Engineer: A methionine on one of the target's helices sits amid the binder's side chains, with loops nearby. The target is a protein-tyrosine-phosphatase from a Gemmatimonadota bacterium, and the binder is a 68-residue minibinder.

Target: MEKRSKIEQSFRLLFVCTGNTCRSPMAEVIARNEIEQRSWNSVEVRSAGIAAFDGAGASSGASRASEAHGLDLTGHRATFLTKEAVTWADLILVMSTSHLMSVAELGAGEISSLITSFADEREGQAISESVPDPVGGTEQEYLETFDLIKDLVNKVLQRIGRSGYK

Starting binder: NKEAKEQFIKEIMAVLLKYVTEEEIAAFIAGEPDVEKIIKRLSDRNPNLAKIIIQLLERLKEELAKEQ

Modelled complex:
């Protein structure tokens, strides 16, 4: 294709964590909600996991943290990160440096960043901190991780919106 | 904060040690000429990994230079 289609062509955003049961499903549902509240129609969001079991539900902690913010993860089904998912994405945002290495091994390094680096507009500089993994932790740790991801996703979408996708 | 900095350094080191040796990390931090060998070896295996590993080494050097 010689040029980008008109505005009707979507920007495809993929969030990645390990199991696709906590951090990346939370990012996905937050982003989807924010896109709806902003009345955007040119951004698509998915999530996947480096070591996901296809069809697994979101963790109960992630579901409860999301429910506390009025978001529903009960329909989430985990998806393994495949080459097809990588090919679909325009941008891959990962939760940890280890995830970044994994997507780079799949050949997707050039379209991938830590979510923290991208949110702060620093992906061309030294690596930023990972998003903590709340799995196995307390309800409070899940809520803190949710709130962090919400802030990061808002910054990500603000940056994407400035690039003309809405 | 000192605890957050220590945890971040531990995370960087854990990733780096999968791809480079402690001697190579030390050489990079000290500014020795072995950086070209590290880049060549990693580029032969995966050029995208080499780029990311250099970024991690640079970040580690930066963090170790800070006192705050």
């Amino acid at each position: 294709m010689e040029k980008r289609s008109k505005i009707e062509q979507s920007f495809r955003l993929l969030f990645v964590c390990t199991g696709n049961t906590c951090r990346s499903p939370m990012a996905e549902v937050i982003a989807r909600n924010e896109i709806e509240q902003r009345s955007w129609n040119s951004v698509e969001v998915r999530s996947a996991g480096i070591a996901a079991f296809d069809g697994a539900g979101a963790s109960s902690g992630a579901s409860r943290a999301s429910e506390a913010h009025g978001l529903d993860l009960t329909g989430h089904r985990a998806t393994f990160l495949t080459k097809e998912a990588v090919t679909w994405a325009d941008l891959i945002l990962v939760m940890s440096t280890s995830h970044l290495m994994s997507v780079a091994e799949l050949g997707a390094g050039e379209i991938s960043s830590l979510i923290t680096s991208f949110a702060d507009e620093r992906e061309g500089q030294a690596i930023s901190e990972s998003v903590p993994d709340p799995v196995g932790g307390t309800e409070q740790e899940y809520l803190e991780t949710f709130d962090l991801i919400k802030d990061l996703v808002n910054k990500v979408l603000q940056r994407i919106g400035r690039s003309g996708y809405k | 904060n000192k605890e957050a900095k220590e945890q971040f350094i531990k995370e960087i080191m854990a990733v780096l040690l999968k791809y480079v040796t402690e001697e190579e990390i030390a050489a990079f931090i000290a500014g020795e000429p072995d950086v070209e060998k590290i880049i060549k070896r990693l580029s032969d295996r995966n050029p995208n990994l080499a780029k990311i590993i250099i970024q991690l080494l640079e970040r580690l050097k930066e963090e170790l230079a800070k006192e705050q």

Analyst: That methionine is the target's M101. Every structure here is a prediction, and each verdict on binding is computed from those structures, not measured.

Engineer: The starting binder is our reference. What does L56Q do? Its L56, on helix 4, rests against the target's T97 and I127.

Analyst: Predicted binding is reduced, and the variant has no reliable placement. A polar amide probably suits this greasy spot poorly.

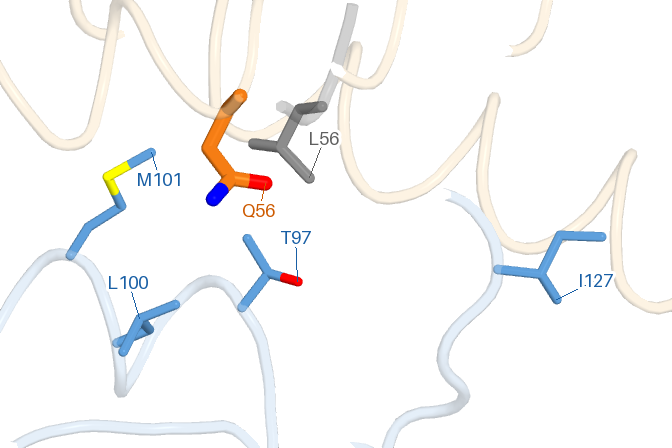
L56Q near the target's T97, L100, M101 and I127, with the old side chain gray, the new one orange and target residues blue. Throughout, dashed lines are the polar contacts of just the one model drawn; the text follows the consensus of the predictions, so the two can differ.

Engineer: And F8M, L56E and R59L together? F8, on helix 1, covers the target's I127, S128 and E129. R59 touches A126 and hydrogen-bonds to the I127 backbone, near the like-charged R122.

Analyst: They reduce predicted binding and leave the docking uncertain. Burying a charge at 56 could be costly, though the changes can't be separated.

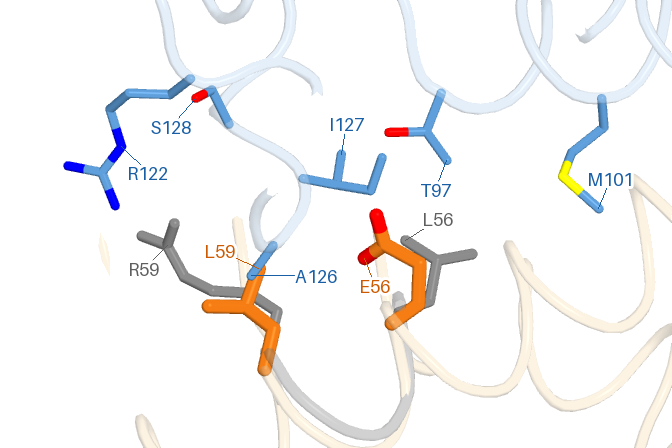
L56E and R59L, overlaid on the earlier pose, near target T97, R122 and I127.

Engineer: What about A4R, N48Q and Q55L? A4 has no stable contact, N48 grazes the target's A104 and G107, and Q55 brushes E123 and I127.

Analyst: Predicted binding is improved, making this the reference. R4 forms a salt bridge with E129, Q48 meets G109 and hydrogen-bonds to E110, and L55 lies against G124, Q125 and I127. The binder's E11 also gains a hydrogen bond to T97. Added reach and nonpolar contact may both help.

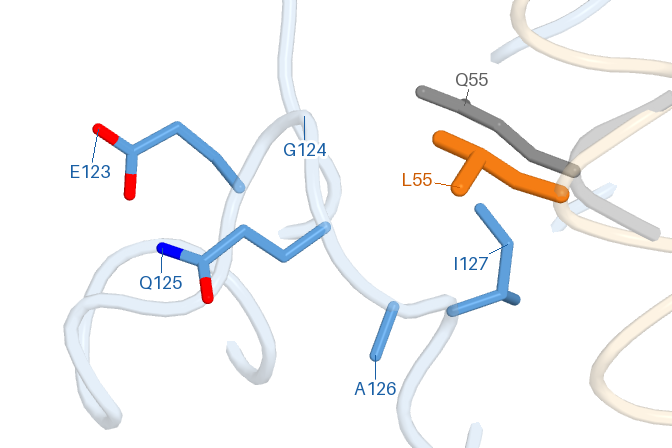
Q55L beside the target's E123 through I127.

Engineer: Take F8M, N46E and L56K. F8 now touches the target's S128 and E129, L56 meets T97 and I127, and the loop residue N46 skims A104.

Analyst: Predicted binding is greatly reduced, with no dependable pose. Like glutamine and glutamate, lysine may be too polar for 56, but it has company here.

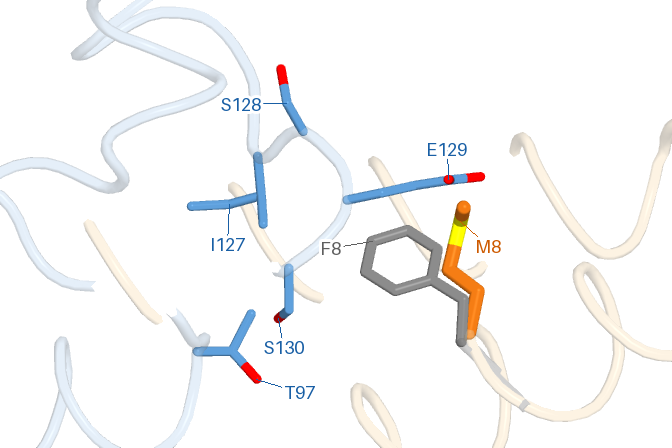
F8M, overlaid on the earlier pose, near target T97 and I127 through S130.

Engineer: How about R4N with V15S? R4 pairs with the target's E129, and V15, on helix 1, nestles against T97, S98 and M101.

Analyst: The pair reduces predicted binding, and no trustworthy arrangement emerges. Losing the positive charge, the nonpolar cover or both could be responsible.

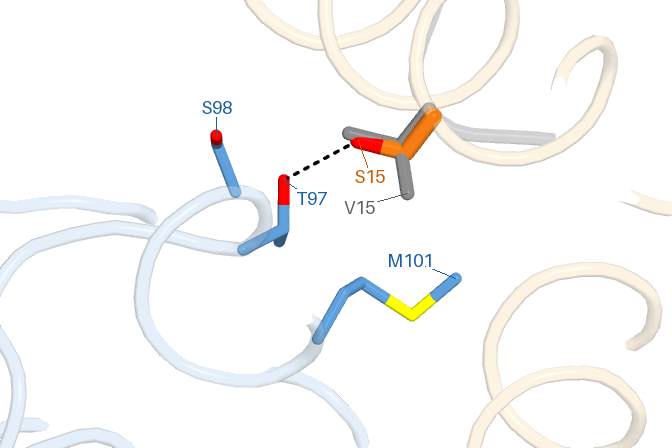
V15S beside target T97, S98 and M101.

Engineer: And F8V, Y19N and I52V? Besides F8's loop contacts, Y19 lies on the target's M101 and hydrogen-bonds to E105, while I52 touches L100 and M101.

Analyst: Predicted binding is sharply reduced, and the placement is unresolved. Each side chain shrinks, probably leaving gaps at the interface.

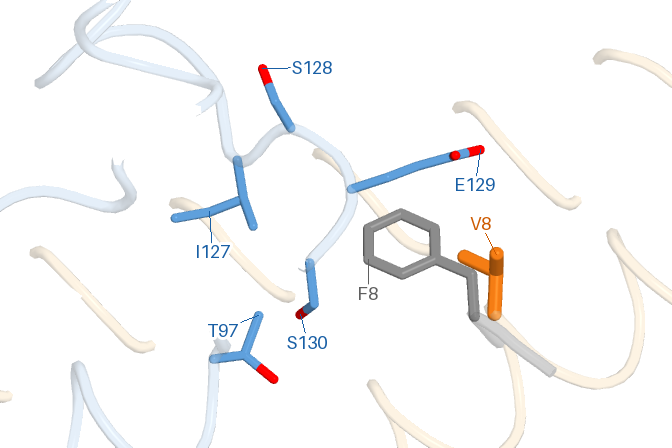
F8V, overlaid on the earlier pose, near target T97 and I127 through S130.

Engineer: What of D34N? D34, on helix 3, has no lasting target contact.

Analyst: It reduces predicted binding. N34 makes none either, so contacts don't explain this.

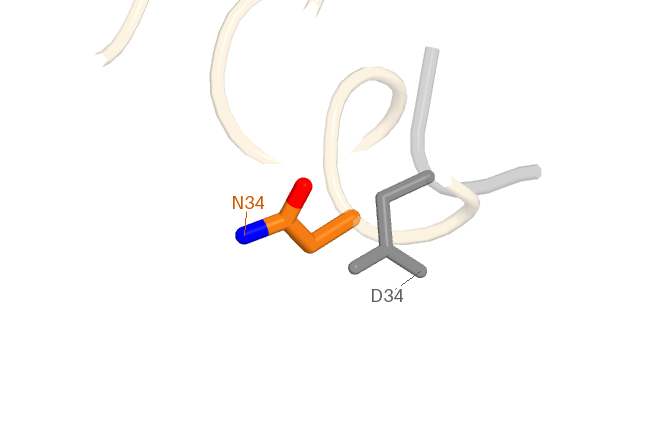
D34N, with no target residue close enough to draw.

Engineer: And E11K? On helix 1, E11 hydrogen-bonds to the target's T97 and S130.

Analyst: That change alone greatly reduces predicted binding and leaves no credible pose. Glutamate can accept hydrogen bonds from these hydroxyls, which lysine's side chain cannot, a likely reason.

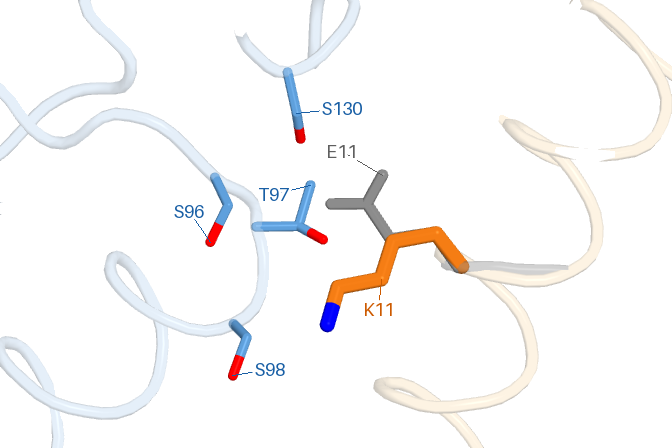
E11K, overlaid on the earlier pose, near target S96, T97, S98 and S130.

Engineer: Consider L49V with I53V, on helix 4. Both original residues touch the target's M101, and L49 also meets E105.

Analyst: Predicted binding is improved, and both carry into the reference. V49 keeps those contacts and adds A104, while V53 only grazes M101. Smaller nonpolar side chains may let the helices settle together.

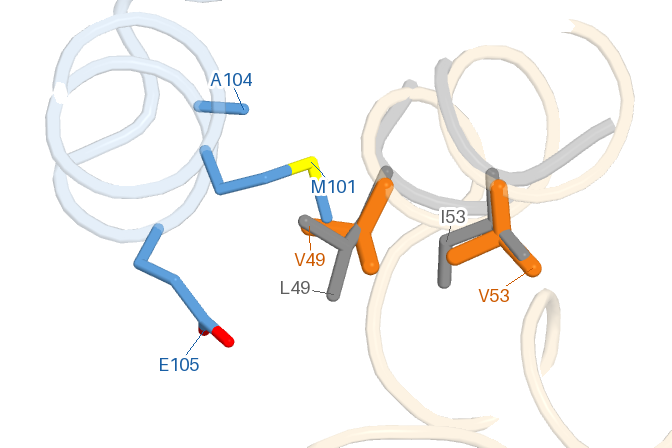
L49V and I53V facing target M101, A104 and E105.

Engineer: What does E3K do? E3, early in helix 1, makes no stable target contact.

Analyst: It improves predicted binding and joins the reference. K3 makes no steady contact either. Elsewhere, Q48 trades its G109 contact for hydrogen bonds to the target's G107 and A108 backbone, and L55 leaves G124. Any link to K3 is unclear.

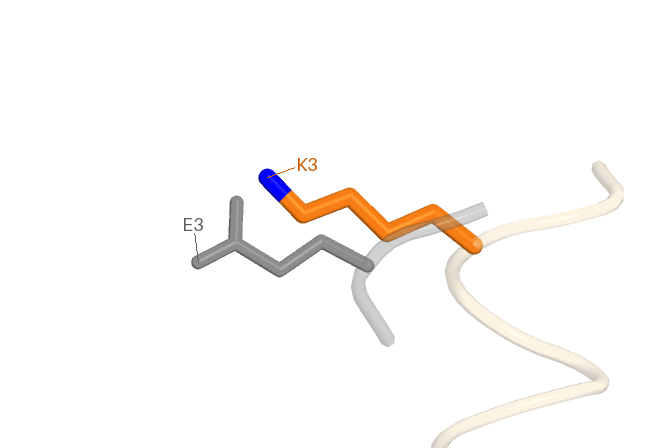
E3K, with no target residue within drawing range.

Engineer: And V20I, D34N and R59K? Of these, only R59 holds the target, touching I127 and hydrogen-bonding to its backbone.

Analyst: Predicted binding is strongly reduced. K59 touches I127 without that bond, the bridge between R4 and E129 disappears, and F8 shifts from I127 toward T97 and S130. Arginine's reach may matter, but D34N was already unfavorable alone.

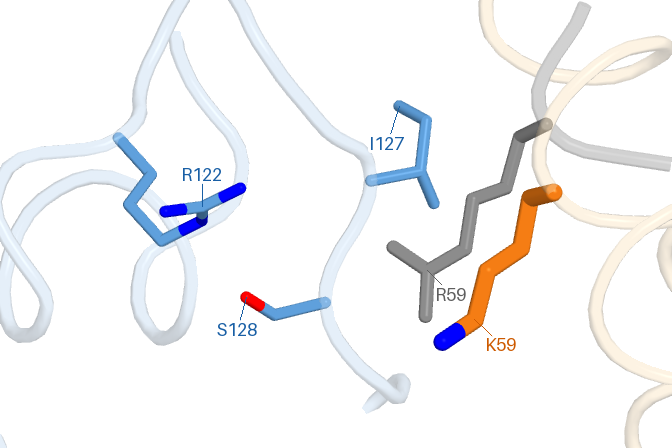
R59K near target R122, I127 and S128.

Engineer: How do Q7R, I29V and A65E fare? None of the old residues consistently touches the target.

Analyst: With them, predicted binding is reduced. The replacements stay clear too. The binder's R45 gains a salt bridge to E105, but Q48 loses its bonds to the G107 and A108 backbone, perhaps a poor trade.

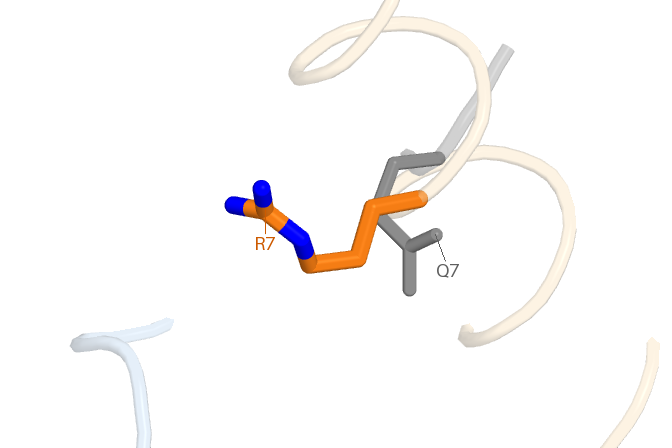
Q7R, with no target residue near enough to show.

Engineer: What about Y19H, V49R and L55D? Y19 meets the target's M101 and E105, V49 touches those and A104, and L55 covers Q125 and I127.

Analyst: Predicted binding is greatly reduced. H19 keeps M101 but loses the hydrogen bond to E105. R49 bridges to E105 but leaves A104, and D55 hardly reaches its partners. The new charge pair apparently cannot offset the losses.

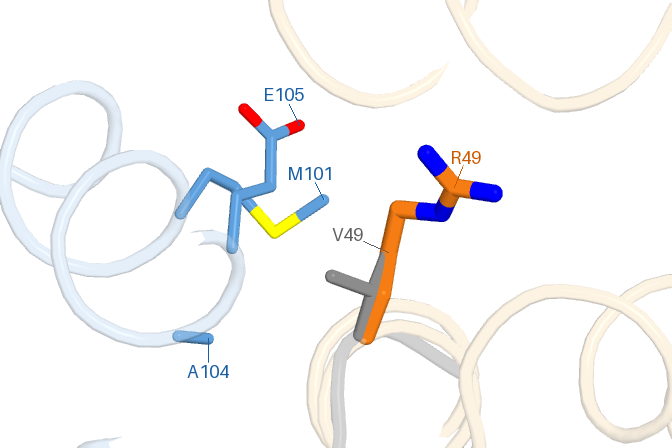
V49R facing target M101, A104 and E105.

Engineer: And R4V with R59I? These arginines bond to the target's E129 and I127 backbone, respectively.

Analyst: A large reduction in predicted binding follows, with no convincing docking. Neither new side chain can make those polar bonds, which may outweigh any relief of repulsion from R122.

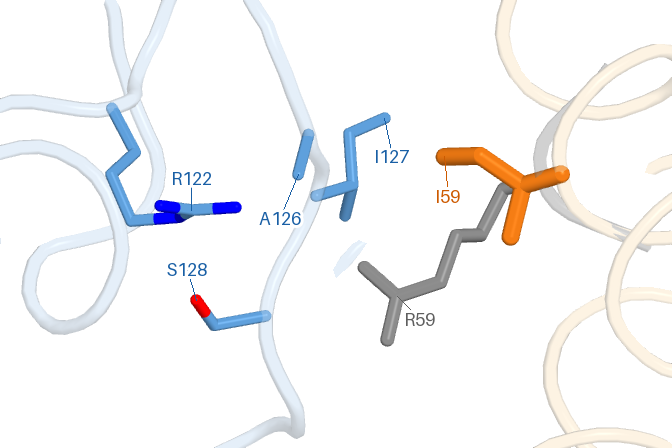
R59I near target R122, A126, I127 and S128.

Engineer: What of M13I with R45K? Neither M13, on helix 1, nor R45, on helix 3, steadily touches the target.

Analyst: Here predicted binding is reduced. Both replacements stay clear, and Q48 loses its bond to the target's A108 backbone. The contacts explain little beyond that.

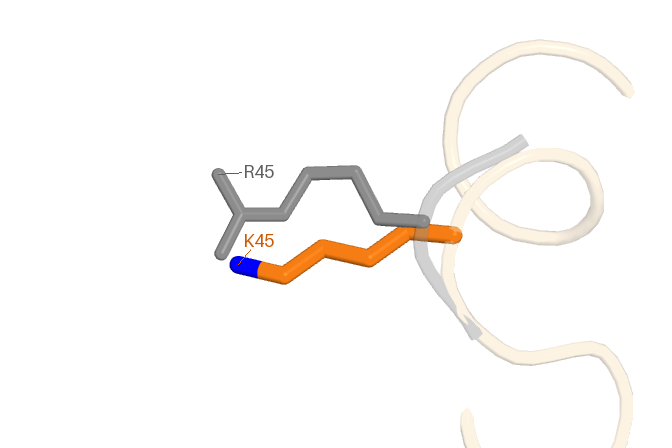
R45K, with no target residue close enough to draw.

Engineer: And N1S, K5R and E67L? All sit near the binder's ends, without stable target contacts.

Analyst: Predicted binding is improved, so this becomes the reference. The new residues form no steady contacts either, leaving the gain unexplained.

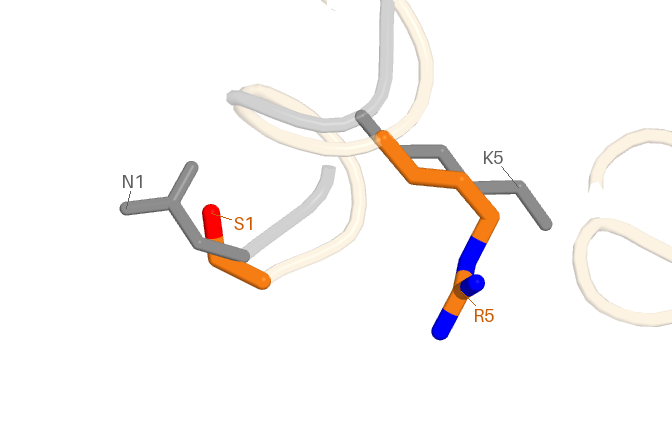
N1S and K5R, with no target residue within drawing range.

Engineer: Which design comes out best overall?

Analyst: That one, with a confidently modelled interface and predicted binding greatly improved over the start.

Final binder: SKKRREQFIKEIMAVLLKYVTEEEIAAFIAGEPDVEKIIKRLSDRNPQVAKIVILLLERLKEELAKLQ

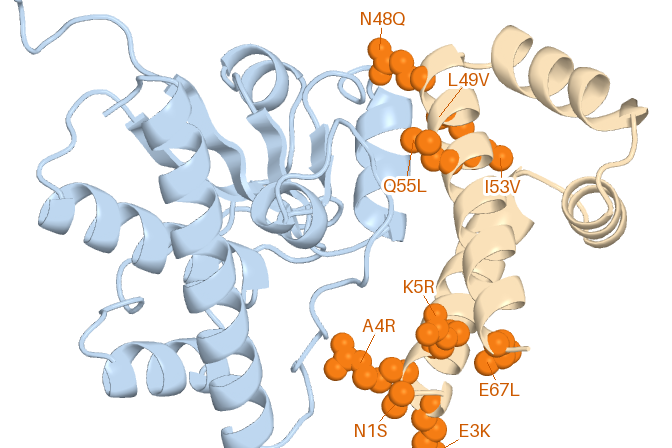
The final complex, with the target pale blue, the binder pale orange and side chains differing from the start as orange spheres.

Engineer: So what does this target want from a binder?

Analyst: The predictions favor nonpolar cover from helices 1 and 4. The binder's V15, Y19 and I52 surround the target's M101, compact V49 meets A104, and F8, L55 and L56 gather around I127.

They also favor polar partners around that core: R4 for the target's E129, E11 for S130, Y19's hydroxyl for E105, Q48 for the G107 to G109 backbone, K51 for E110 and Q125, and R59 for the I127 backbone. K51 was never varied, and most others changed only in groups.

The clearest things to avoid, each seen in isolation, are glutamine at 56, lysine at 11 and, for unknown reasons, asparagine at 34. Grouped changes also argue against charge at 55 or 56, shrinking F8 or Y19, and replacing R4 or R59.